# Side-chain swaps in a minibinder against an HD-GYP domain

A surface that mixes hydrocarbon with charge poses a double problem: a binder must shield the nonpolar groups from water without leaving charged ones buried and unpaired. The HD-GYP domain-containing protein of Terrabacteria group bacterium ANGP1 presents such a site, built largely from helices.

Target sequence: MKAVRHHHERYDGMGYPDGLRGEQIPLGARILAVADTFDAMTSERPYRAAMSDEAACAEIERCKGTQFDPEVADAFLRTRKSVSVVA

Starting sequence of the 92-residue minibinder: SRPMNLMRVVMGFVLTEGMMRKLTEEDLEIVFELALDVLLRRFREEVEWRRREGRGDPERFARELRELFREFREMRDEILREYREFLRRMAQ

The two are predicted to dock like this:
């Protein structure tokens, strides 16, 4: 199975390539979608400024249930709070 | 922040206690493959950015590329170590 194929699927079924919805999307792909999006938003690039961790987390929160699996997004957001506190 | 530490965030998130309970071995393998793909993509982006930054100074670019490869291998090895540790725990 080529799991990389599905990391652009959206939880609401509006993604690609197969338009998988909800739990049709492999759990690993649902997990990576959140992490990859966070990485993309918070990485400093020469062609755009990085978002703050707080702004990126707010965007992930906003997209729960549409772009992201809400349980996965919540789990991720909990780990970000722990990392922020420790750091 | 360190550019490559974001990949460790991915693995730390995946391997947290809450998410581990929901994962089968197949799910974890999928996450591992995707995490490596993300790591490679970011590595290629870093190389390309540094190639443009280092125009006119090929020795600087070569040094930075060697450091990026070293960091990539270290991150990969750490991800593999975490993956094997979780497989071991799941087998209990």
């Amino acid at each position: 199975m080529k799991a990389v194929r599905h990391h652009h699927e959206r939880y609401d079924g509006m993604g690609y390539p197969d338009g998988l919805r909800g739990e049709q999307i492999p759990l690993g792909a649902r997990i990576l979608a959140v992490a990859d999006t966070f990485d993309a938003m918070t990485s400093e690039r020469p062609y755009r400024a990085a978002m703050s961790d707080e702004a990126a987390c707010a965007e992930i929160e906003r997209c729960k249930g549409t772009q992201f699996d809400p349980e996965v997004a919540d789990a991720f957001l909990r780990t970000r709070k722990s990392v922020s506190v420790v750091a | 922040s360190r550019p490559m530490n974001l990949m460790r965030v991915v693995m730390g998130f995946v391997l947290t206690e809450g998410m581990m309970r929901k994962l089968t071995e197949e799910d974890l393998e999928i996450v591992f493959e995707l995490a490596l793909d993300v790591l490679l993509r970011r590595f290629r982006e870093e190389v390309e950015w540094r190639r443009r930054e280092g125009r006119g100074d090929p020795e600087r670019f070569a040094r930075e590329l060697r450091e990026l490869f070293r960091e990539f291998r270290e991150m990969r090895d750490e991800i593999l170590r975490e993956y094997r540790e979780f497989l071991r725990r799941m087998a209990q």

All structures and outcomes here come from computation, and none has been checked by experiment. Each mutant is made from, and compared with, the working design, meaning the best sequence so far. Initially this is the starting design, which cannot be placed reliably on the target. Swaps always refer to the binder.

## Valine 10 to alanine, alanine 35 to arginine

Trimming Val10 in helix 1 while adding a charged Arg35 to helix 3 is disfavored by the calculation. Neither sequence has a dependable pose, so contacts cannot explain why.

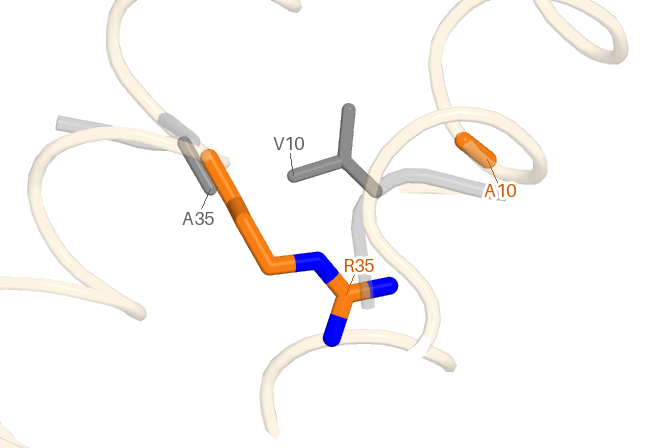
Valine 10 to alanine and alanine 35 to arginine, with the old binder laid onto the new pose, old side chains gray and new ones orange; target residues, blue in close-ups, are too distant to appear. The close-ups each come from a single predicted structure, whose polar contacts are dashed; the text follows the consensus of the predictions, so the two can differ.

## Tryptophan 49 to isoleucine

Predicted binding is weaker with isoleucine replacing Trp49. Helix 3 exchanges a broad ring for a smaller branched group, but the interface is too uncertain to interpret.

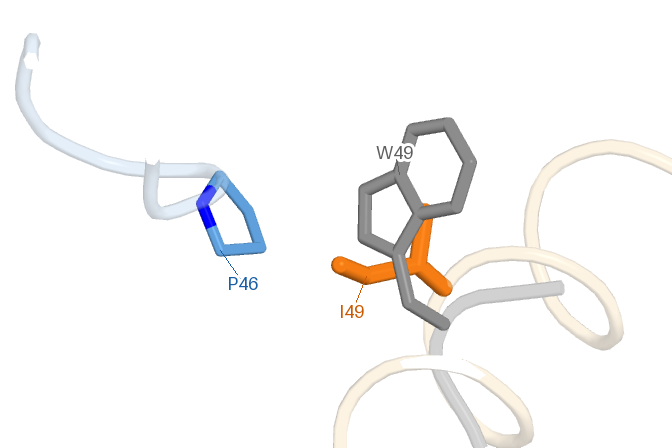
Tryptophan 49 to isoleucine, beside target Pro46.

## Methionine 11 to glutamate, glutamate 71 to arginine

This mutant, which adds an acid to helix 1 and reverses a charge in helix 4, underperforms in silico. With its placement unresolved, neither charge can be assigned a partner.

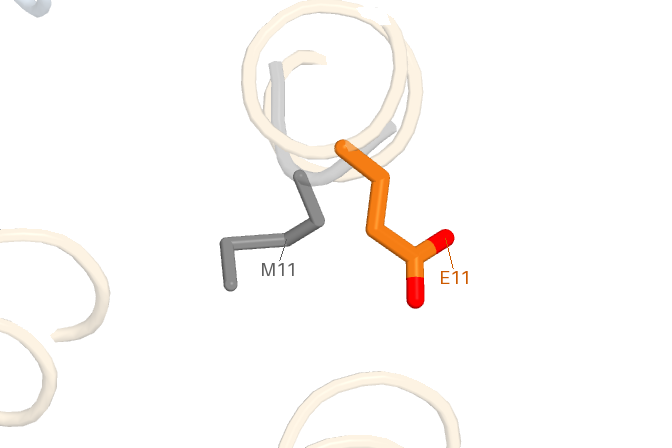
Methionine 11 to glutamate, with no target residue near enough to draw.

## Leucine 6 to tyrosine

Tyrosine in place of Leu6 in helix 1 is expected to hurt. It adds bulk and a hydroxyl, though no trustworthy structure shows what they meet.

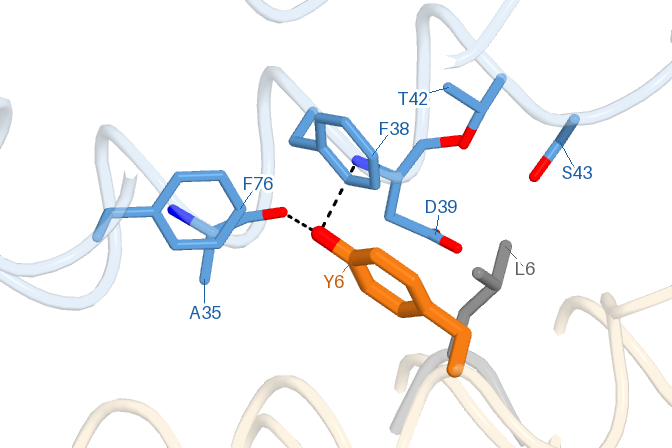
Leucine 6 to tyrosine, near target Ala35, Phe38 and Asp39.

## Phenylalanine 13 to tyrosine, methionine 19 to threonine

The calculation disfavors this pair of swaps, which brings hydroxyl groups to helices 1 and 2. The pose remains uncertain, and their effects cannot be separated.

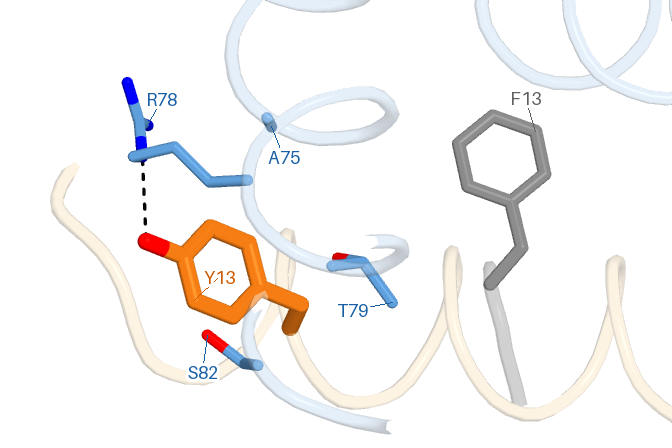
Phenylalanine 13 to tyrosine, with the old binder laid onto the new pose near target Ala75, Arg78 and Thr79.

## Leucine 23 to tyrosine

Exchanging Leu23, in the loop between helices 2 and 3, for a larger aromatic residue weakens predicted binding. There are no reliable contacts to supply a reason.

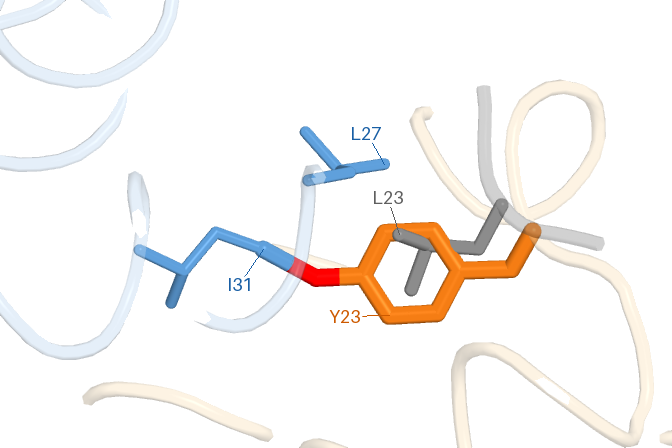
Leucine 23 to tyrosine, beside target Leu27 and Ile31.

## Isoleucine 30 to methionine, valine 31 to lysine

With Met30 and Lys31 in helix 3, the binder underperforms in silico. Two compact side chains become long and flexible, one of them charged, and the binding geometry stays unsettled.

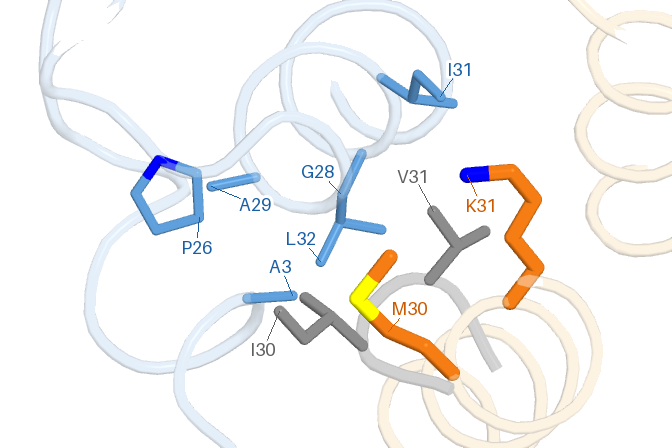
Isoleucine 30 to methionine and valine 31 to lysine, near target Pro26, Gly28, Ala29 and Ile31.

## Leucine 6 to arginine

Arginine at position 6 is expected to hurt. Like tyrosine, it is larger and more polar than leucine, which may be unwelcome here, although no credible pose supports that inference. The starting sequence remains the working design.

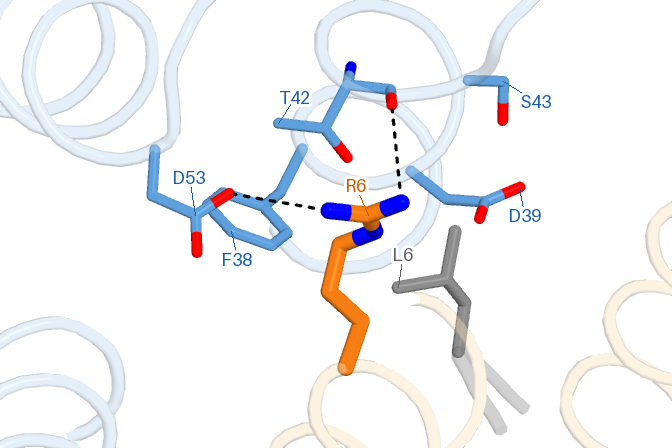
Leucine 6 to arginine, near target Phe38, Asp39 and Asp53.

## Phenylalanine 13 to leucine

Predicted binding is stronger when leucine replaces Phe13 in helix 1. The complex now takes a well-defined arrangement, with Leu13 against target Ile31, Val72, Ala75 and Phe76. This nonpolar patch plausibly accommodates a branched aliphatic group more easily than the rigid ring of phenylalanine or tyrosine. The mutant becomes the working design.

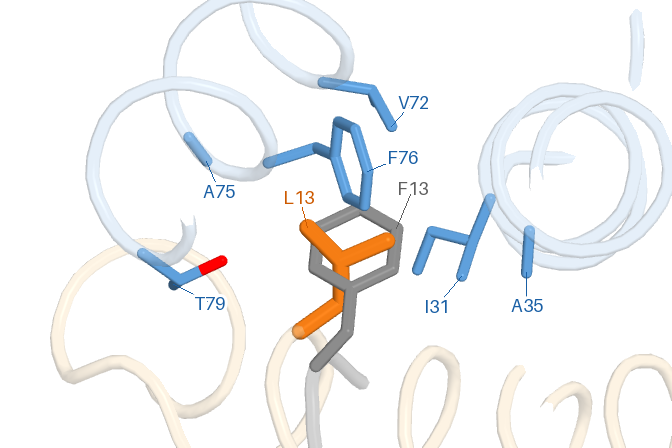
Phenylalanine 13 to leucine, among target Ile31, Val72, Ala75 and Phe76.

## Aspartate 37 to glutamate, phenylalanine 72 to valine

Together, Glu37 in helix 3 and Val72 in helix 4 are strongly favored by the calculation. Glu37 rests on target Val4, as aspartate does, while binder position 72 has no lasting target contact in either form. Elsewhere, binder Met19 trades target Glu71 for Ala75, binder Asp27 gains target Leu27, and Leu13 leaves target Val72.

Glutamate's greater helix propensity, or repacking around the smaller valine, might reseat the binder, but neither swap can be credited alone. Both are carried forward.

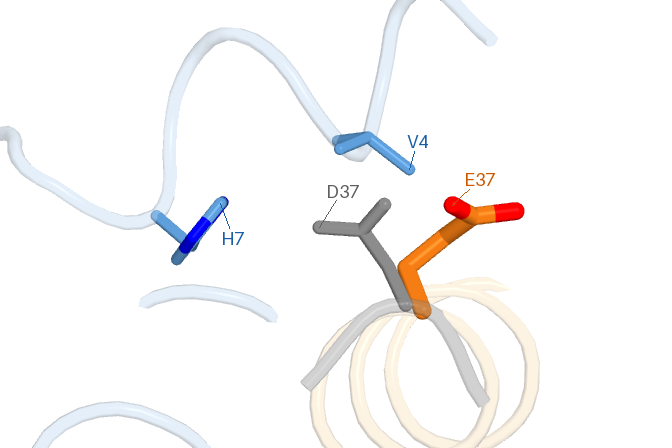
Aspartate 37 to glutamate, beside target Val4 and His7.

## Methionine 11 to arginine, valine 31 to serine

The mutant carrying Arg11 and Ser31 outperforms the working design in silico. Position 11 in helix 1 has no consistent target partner before or after. In helix 3, Val31 lies against target Gly28 and Ile31; serine gives up Ile31 but stays on Gly28 and hydrogen-bonds to its backbone.

Glycine leaves its backbone accessible, so a small hydroxyl-bearing residue may suit this spot, though an indirect contribution from Arg11 is possible. Both swaps enter the working design.

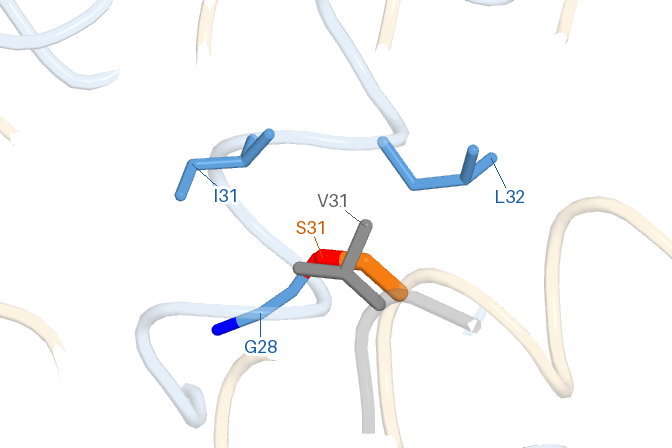
Valine 31 to serine, with target Gly28, Ile31 and Leu32.

## Glycine 12 to glutamine, methionine 19 to tryptophan

Enlarging both Gly12 in helix 1 and Met19 in helix 2 weakens predicted binding. Where glycine grazes target Thr79, Gln12 hydrogen-bonds to Arg80. Trp19 keeps methionine's contacts with target Ile31 and Ala75 and adds Leu27 and Val72.

However, binder Lys22 leaves target Leu27, and binder Leu23 leaves target Ile31. The indole may displace its neighbors, at a cost exceeding both the new contacts and the relief of separating Lys22 from the target's positive Arg30. Neither swap is kept.

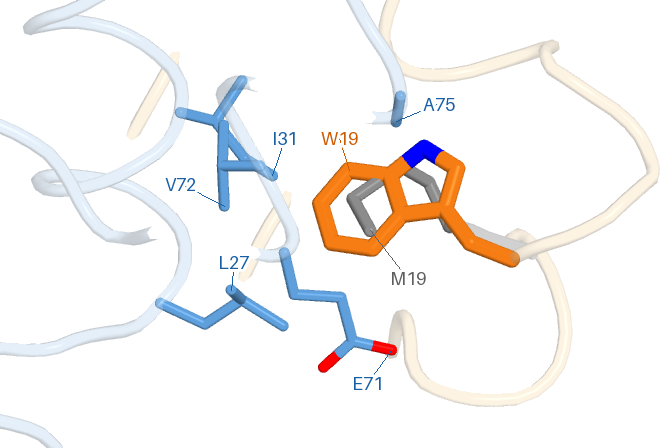
Methionine 19 to tryptophan, near target Leu27, Ile31, Val72 and Ala75.

## Glycine 56 to alanine, arginine 60 to glutamate

Ala56 in a loop and Glu60 in helix 4 leave predicted binding essentially unchanged. Neither position engages the target consistently in either version, and binder Ile30 loses target Ala29 without evident net cost. The working design stands.

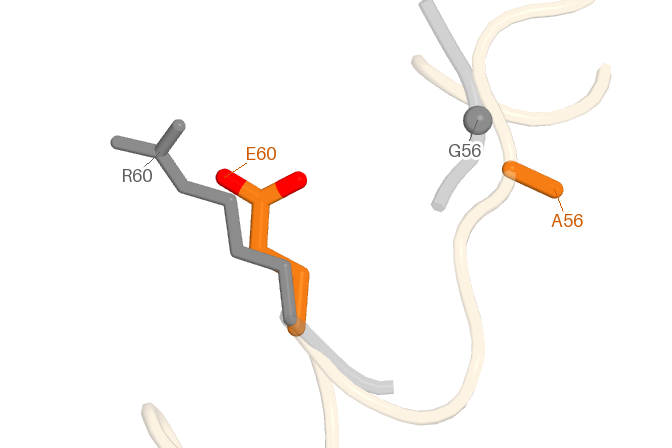
Glycine 56 to alanine and arginine 60 to glutamate, with no target residue in drawing range.

## Serine 31 to histidine

Histidine in place of Ser31 is strongly disfavored by the calculation. Serine sits against target Gly28 and bonds to its backbone, whereas the mutant has no dependable pose at all. An imidazole ring is probably too large for so close an approach, a reading compatible with the earlier Lys31 mutant. Serine stays.

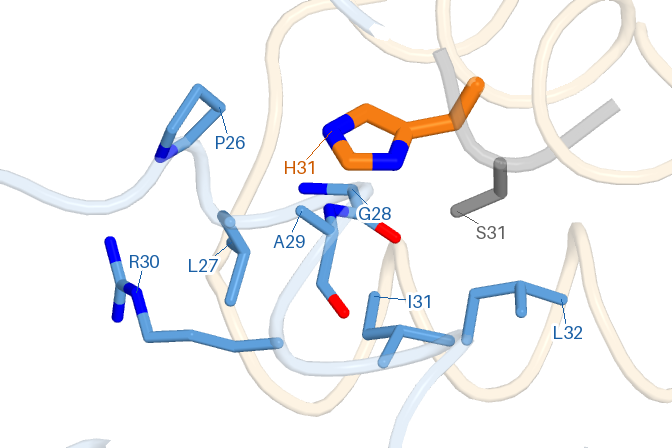
Serine 31 to histidine, overlaid on the earlier pose near target Gly28, Ala29 and Ile31.

## Leucine 34 to glutamate, arginine 42 to phenylalanine

Predicted binding is far weaker with Glu34 and Phe42 in helix 3. In the working design, Leu34 nestles among target Ala3, Val4, His7, Ala29 and Leu32, while Arg42 forms salt bridges with target Asp36 and Asp39. The mutant can no longer be placed reliably. Putting a carboxylate in a mostly nonpolar patch or removing the acids' partner could each account for this, and both swaps are discarded.

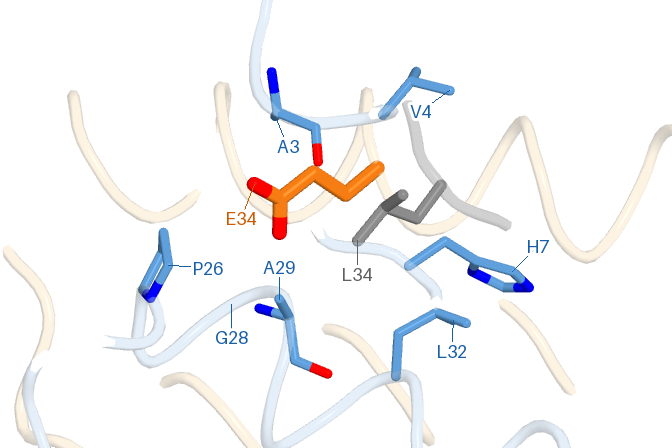
Leucine 34 to glutamate, overlaid on the earlier pose among target Ala3, Val4, His7 and Leu32.

## Valine 9 to leucine

Lengthening Val9 to leucine in helix 1 is about neutral in silico. Both residues touch target Phe38 and Phe76, with leucine reaching Asp39 instead of Ala35. Either aliphatic group apparently covers the aromatic pair adequately, and the working design retains valine.

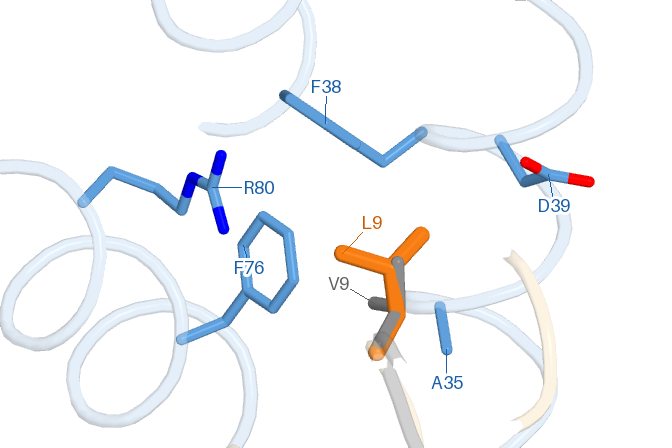
Valine 9 to leucine, with target Ala35, Phe38, Asp39 and Phe76.

## Arginine 2 to glutamate, valine 38 to threonine

The calculation is largely indifferent to Glu2 in helix 1 combined with Thr38 in helix 3. Arg2's faint contact with target Glu44 disappears, and Val38's packing against target Asp36 gives way to glancing contacts with His7, Leu32 and Asp36. These positions seem tolerant, but neither swap is adopted.

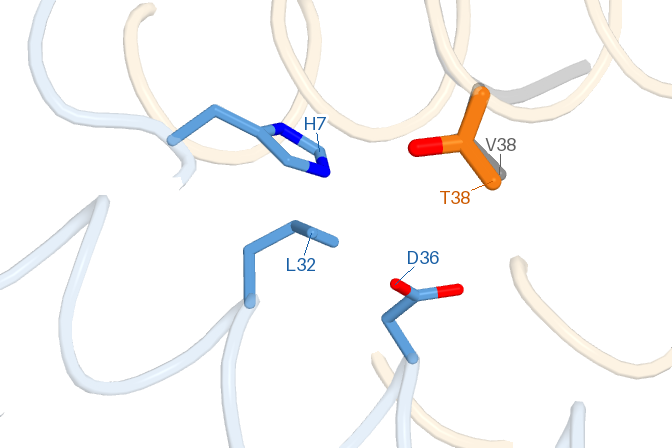
Valine 38 to threonine, near target His7, Leu32 and Asp36.

## Leucine 13 to methionine, glutamate 33 to lysine

Combining Met13 in helix 1 with Lys33 in helix 3 is expected to hurt greatly. Methionine keeps target Ile31 and Phe76 but exchanges Ala75 for Val34 and Ala35. Lys33 lacks glutamate's marginal contacts with target Met1 and Ala3, and binder Ile30 loses target Ala29.

These modest shifts do not readily explain so large a decline. Leucine's shape or Glu33's charge may matter, and both residues are retained.

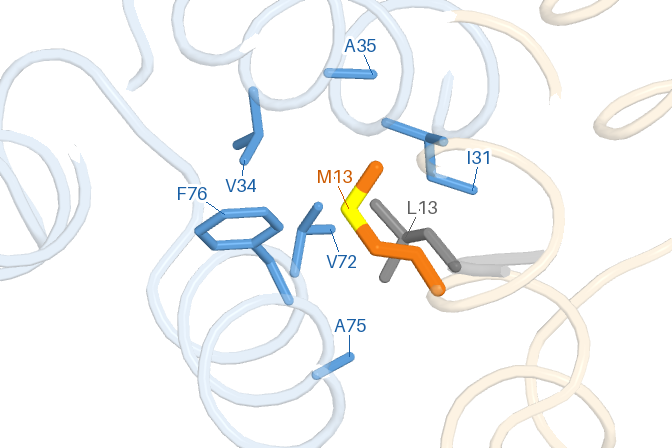
Leucine 13 to methionine, among target Ile31, Val34, Ala35, Ala75 and Phe76.

## Leucine 23 to glutamate, aspartate 27 to glutamate

With glutamate at loop position 23 and at position 27 in helix 3, the binder underperforms severely in silico. Beforehand, Leu23 covers target Leu27 and Ile31, and Asp27 also leans on target Leu27; afterward, no convincing pose remains. Placing charge against hydrocarbon at position 23 is a plausible cause, though that swap is not tested alone. Neither is kept.

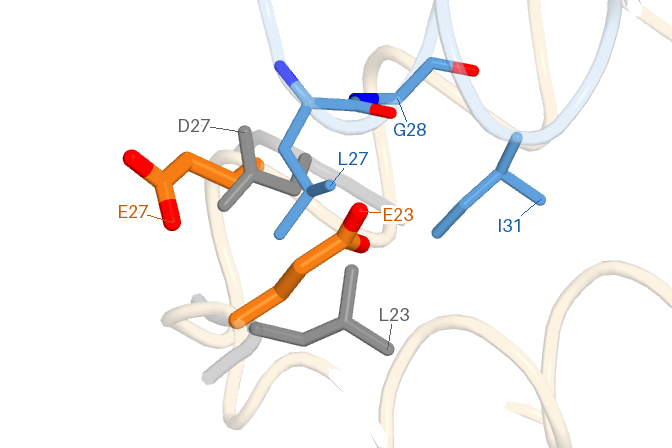
Leucine 23 to glutamate and aspartate 27 to glutamate, overlaid on the earlier pose beside target Leu27, Gly28 and Ile31.

## The resulting design and the target's preferences

The best design overall carries phenylalanine 13 to leucine, aspartate 37 to glutamate, phenylalanine 72 to valine, methionine 11 to arginine and valine 31 to serine. Its predicted binding is far stronger than that of the start, and its interface is modelled with confidence.

Final sequence: SRPMNLMRVVRGLVLTEGMMRKLTEEDLEISFELALEVLLRRFREEVEWRRREGRGDPERFARELRELFREVREMRDEILREYREFLRRMAQ

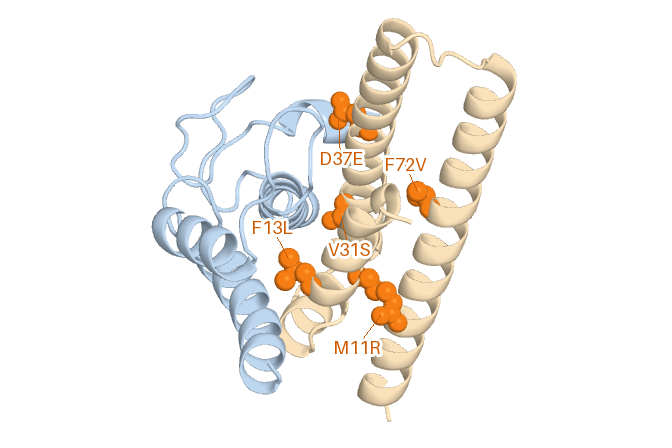
The final complex, with the target pale blue, the binder pale orange and side chains that differ from the start as orange spheres.

The predictions favor medium-sized nonpolar side chains over the target's hydrophobic surface. Binder Leu13, Val14, Met19 and Leu23 converge on target Ile31, and leucine's advantage over phenylalanine at position 13 is the only gain traced to a single swap. Valine or leucine at position 9 covers target Phe38 and Phe76, and Leu6 meets target Ala35. From helix 3, Ile30 and Leu34 cover the region around target Ala3 and Ala29, while Trp49 rests on target Pro46.

The favored polar groups have specific partners: a small Ser31 for the backbone of target Gly28, Arg42 for target Asp36 and Asp39, and Lys22 for target Glu71, although both cations also lie near target arginines. The calculations argue against bulk at position 31 and large polar residues at position 6. With less certainty, because the swaps come in pairs, they also discourage acids at positions 23 and 34, the loss of Arg42, tryptophan at position 19, and Met13 combined with Lys33.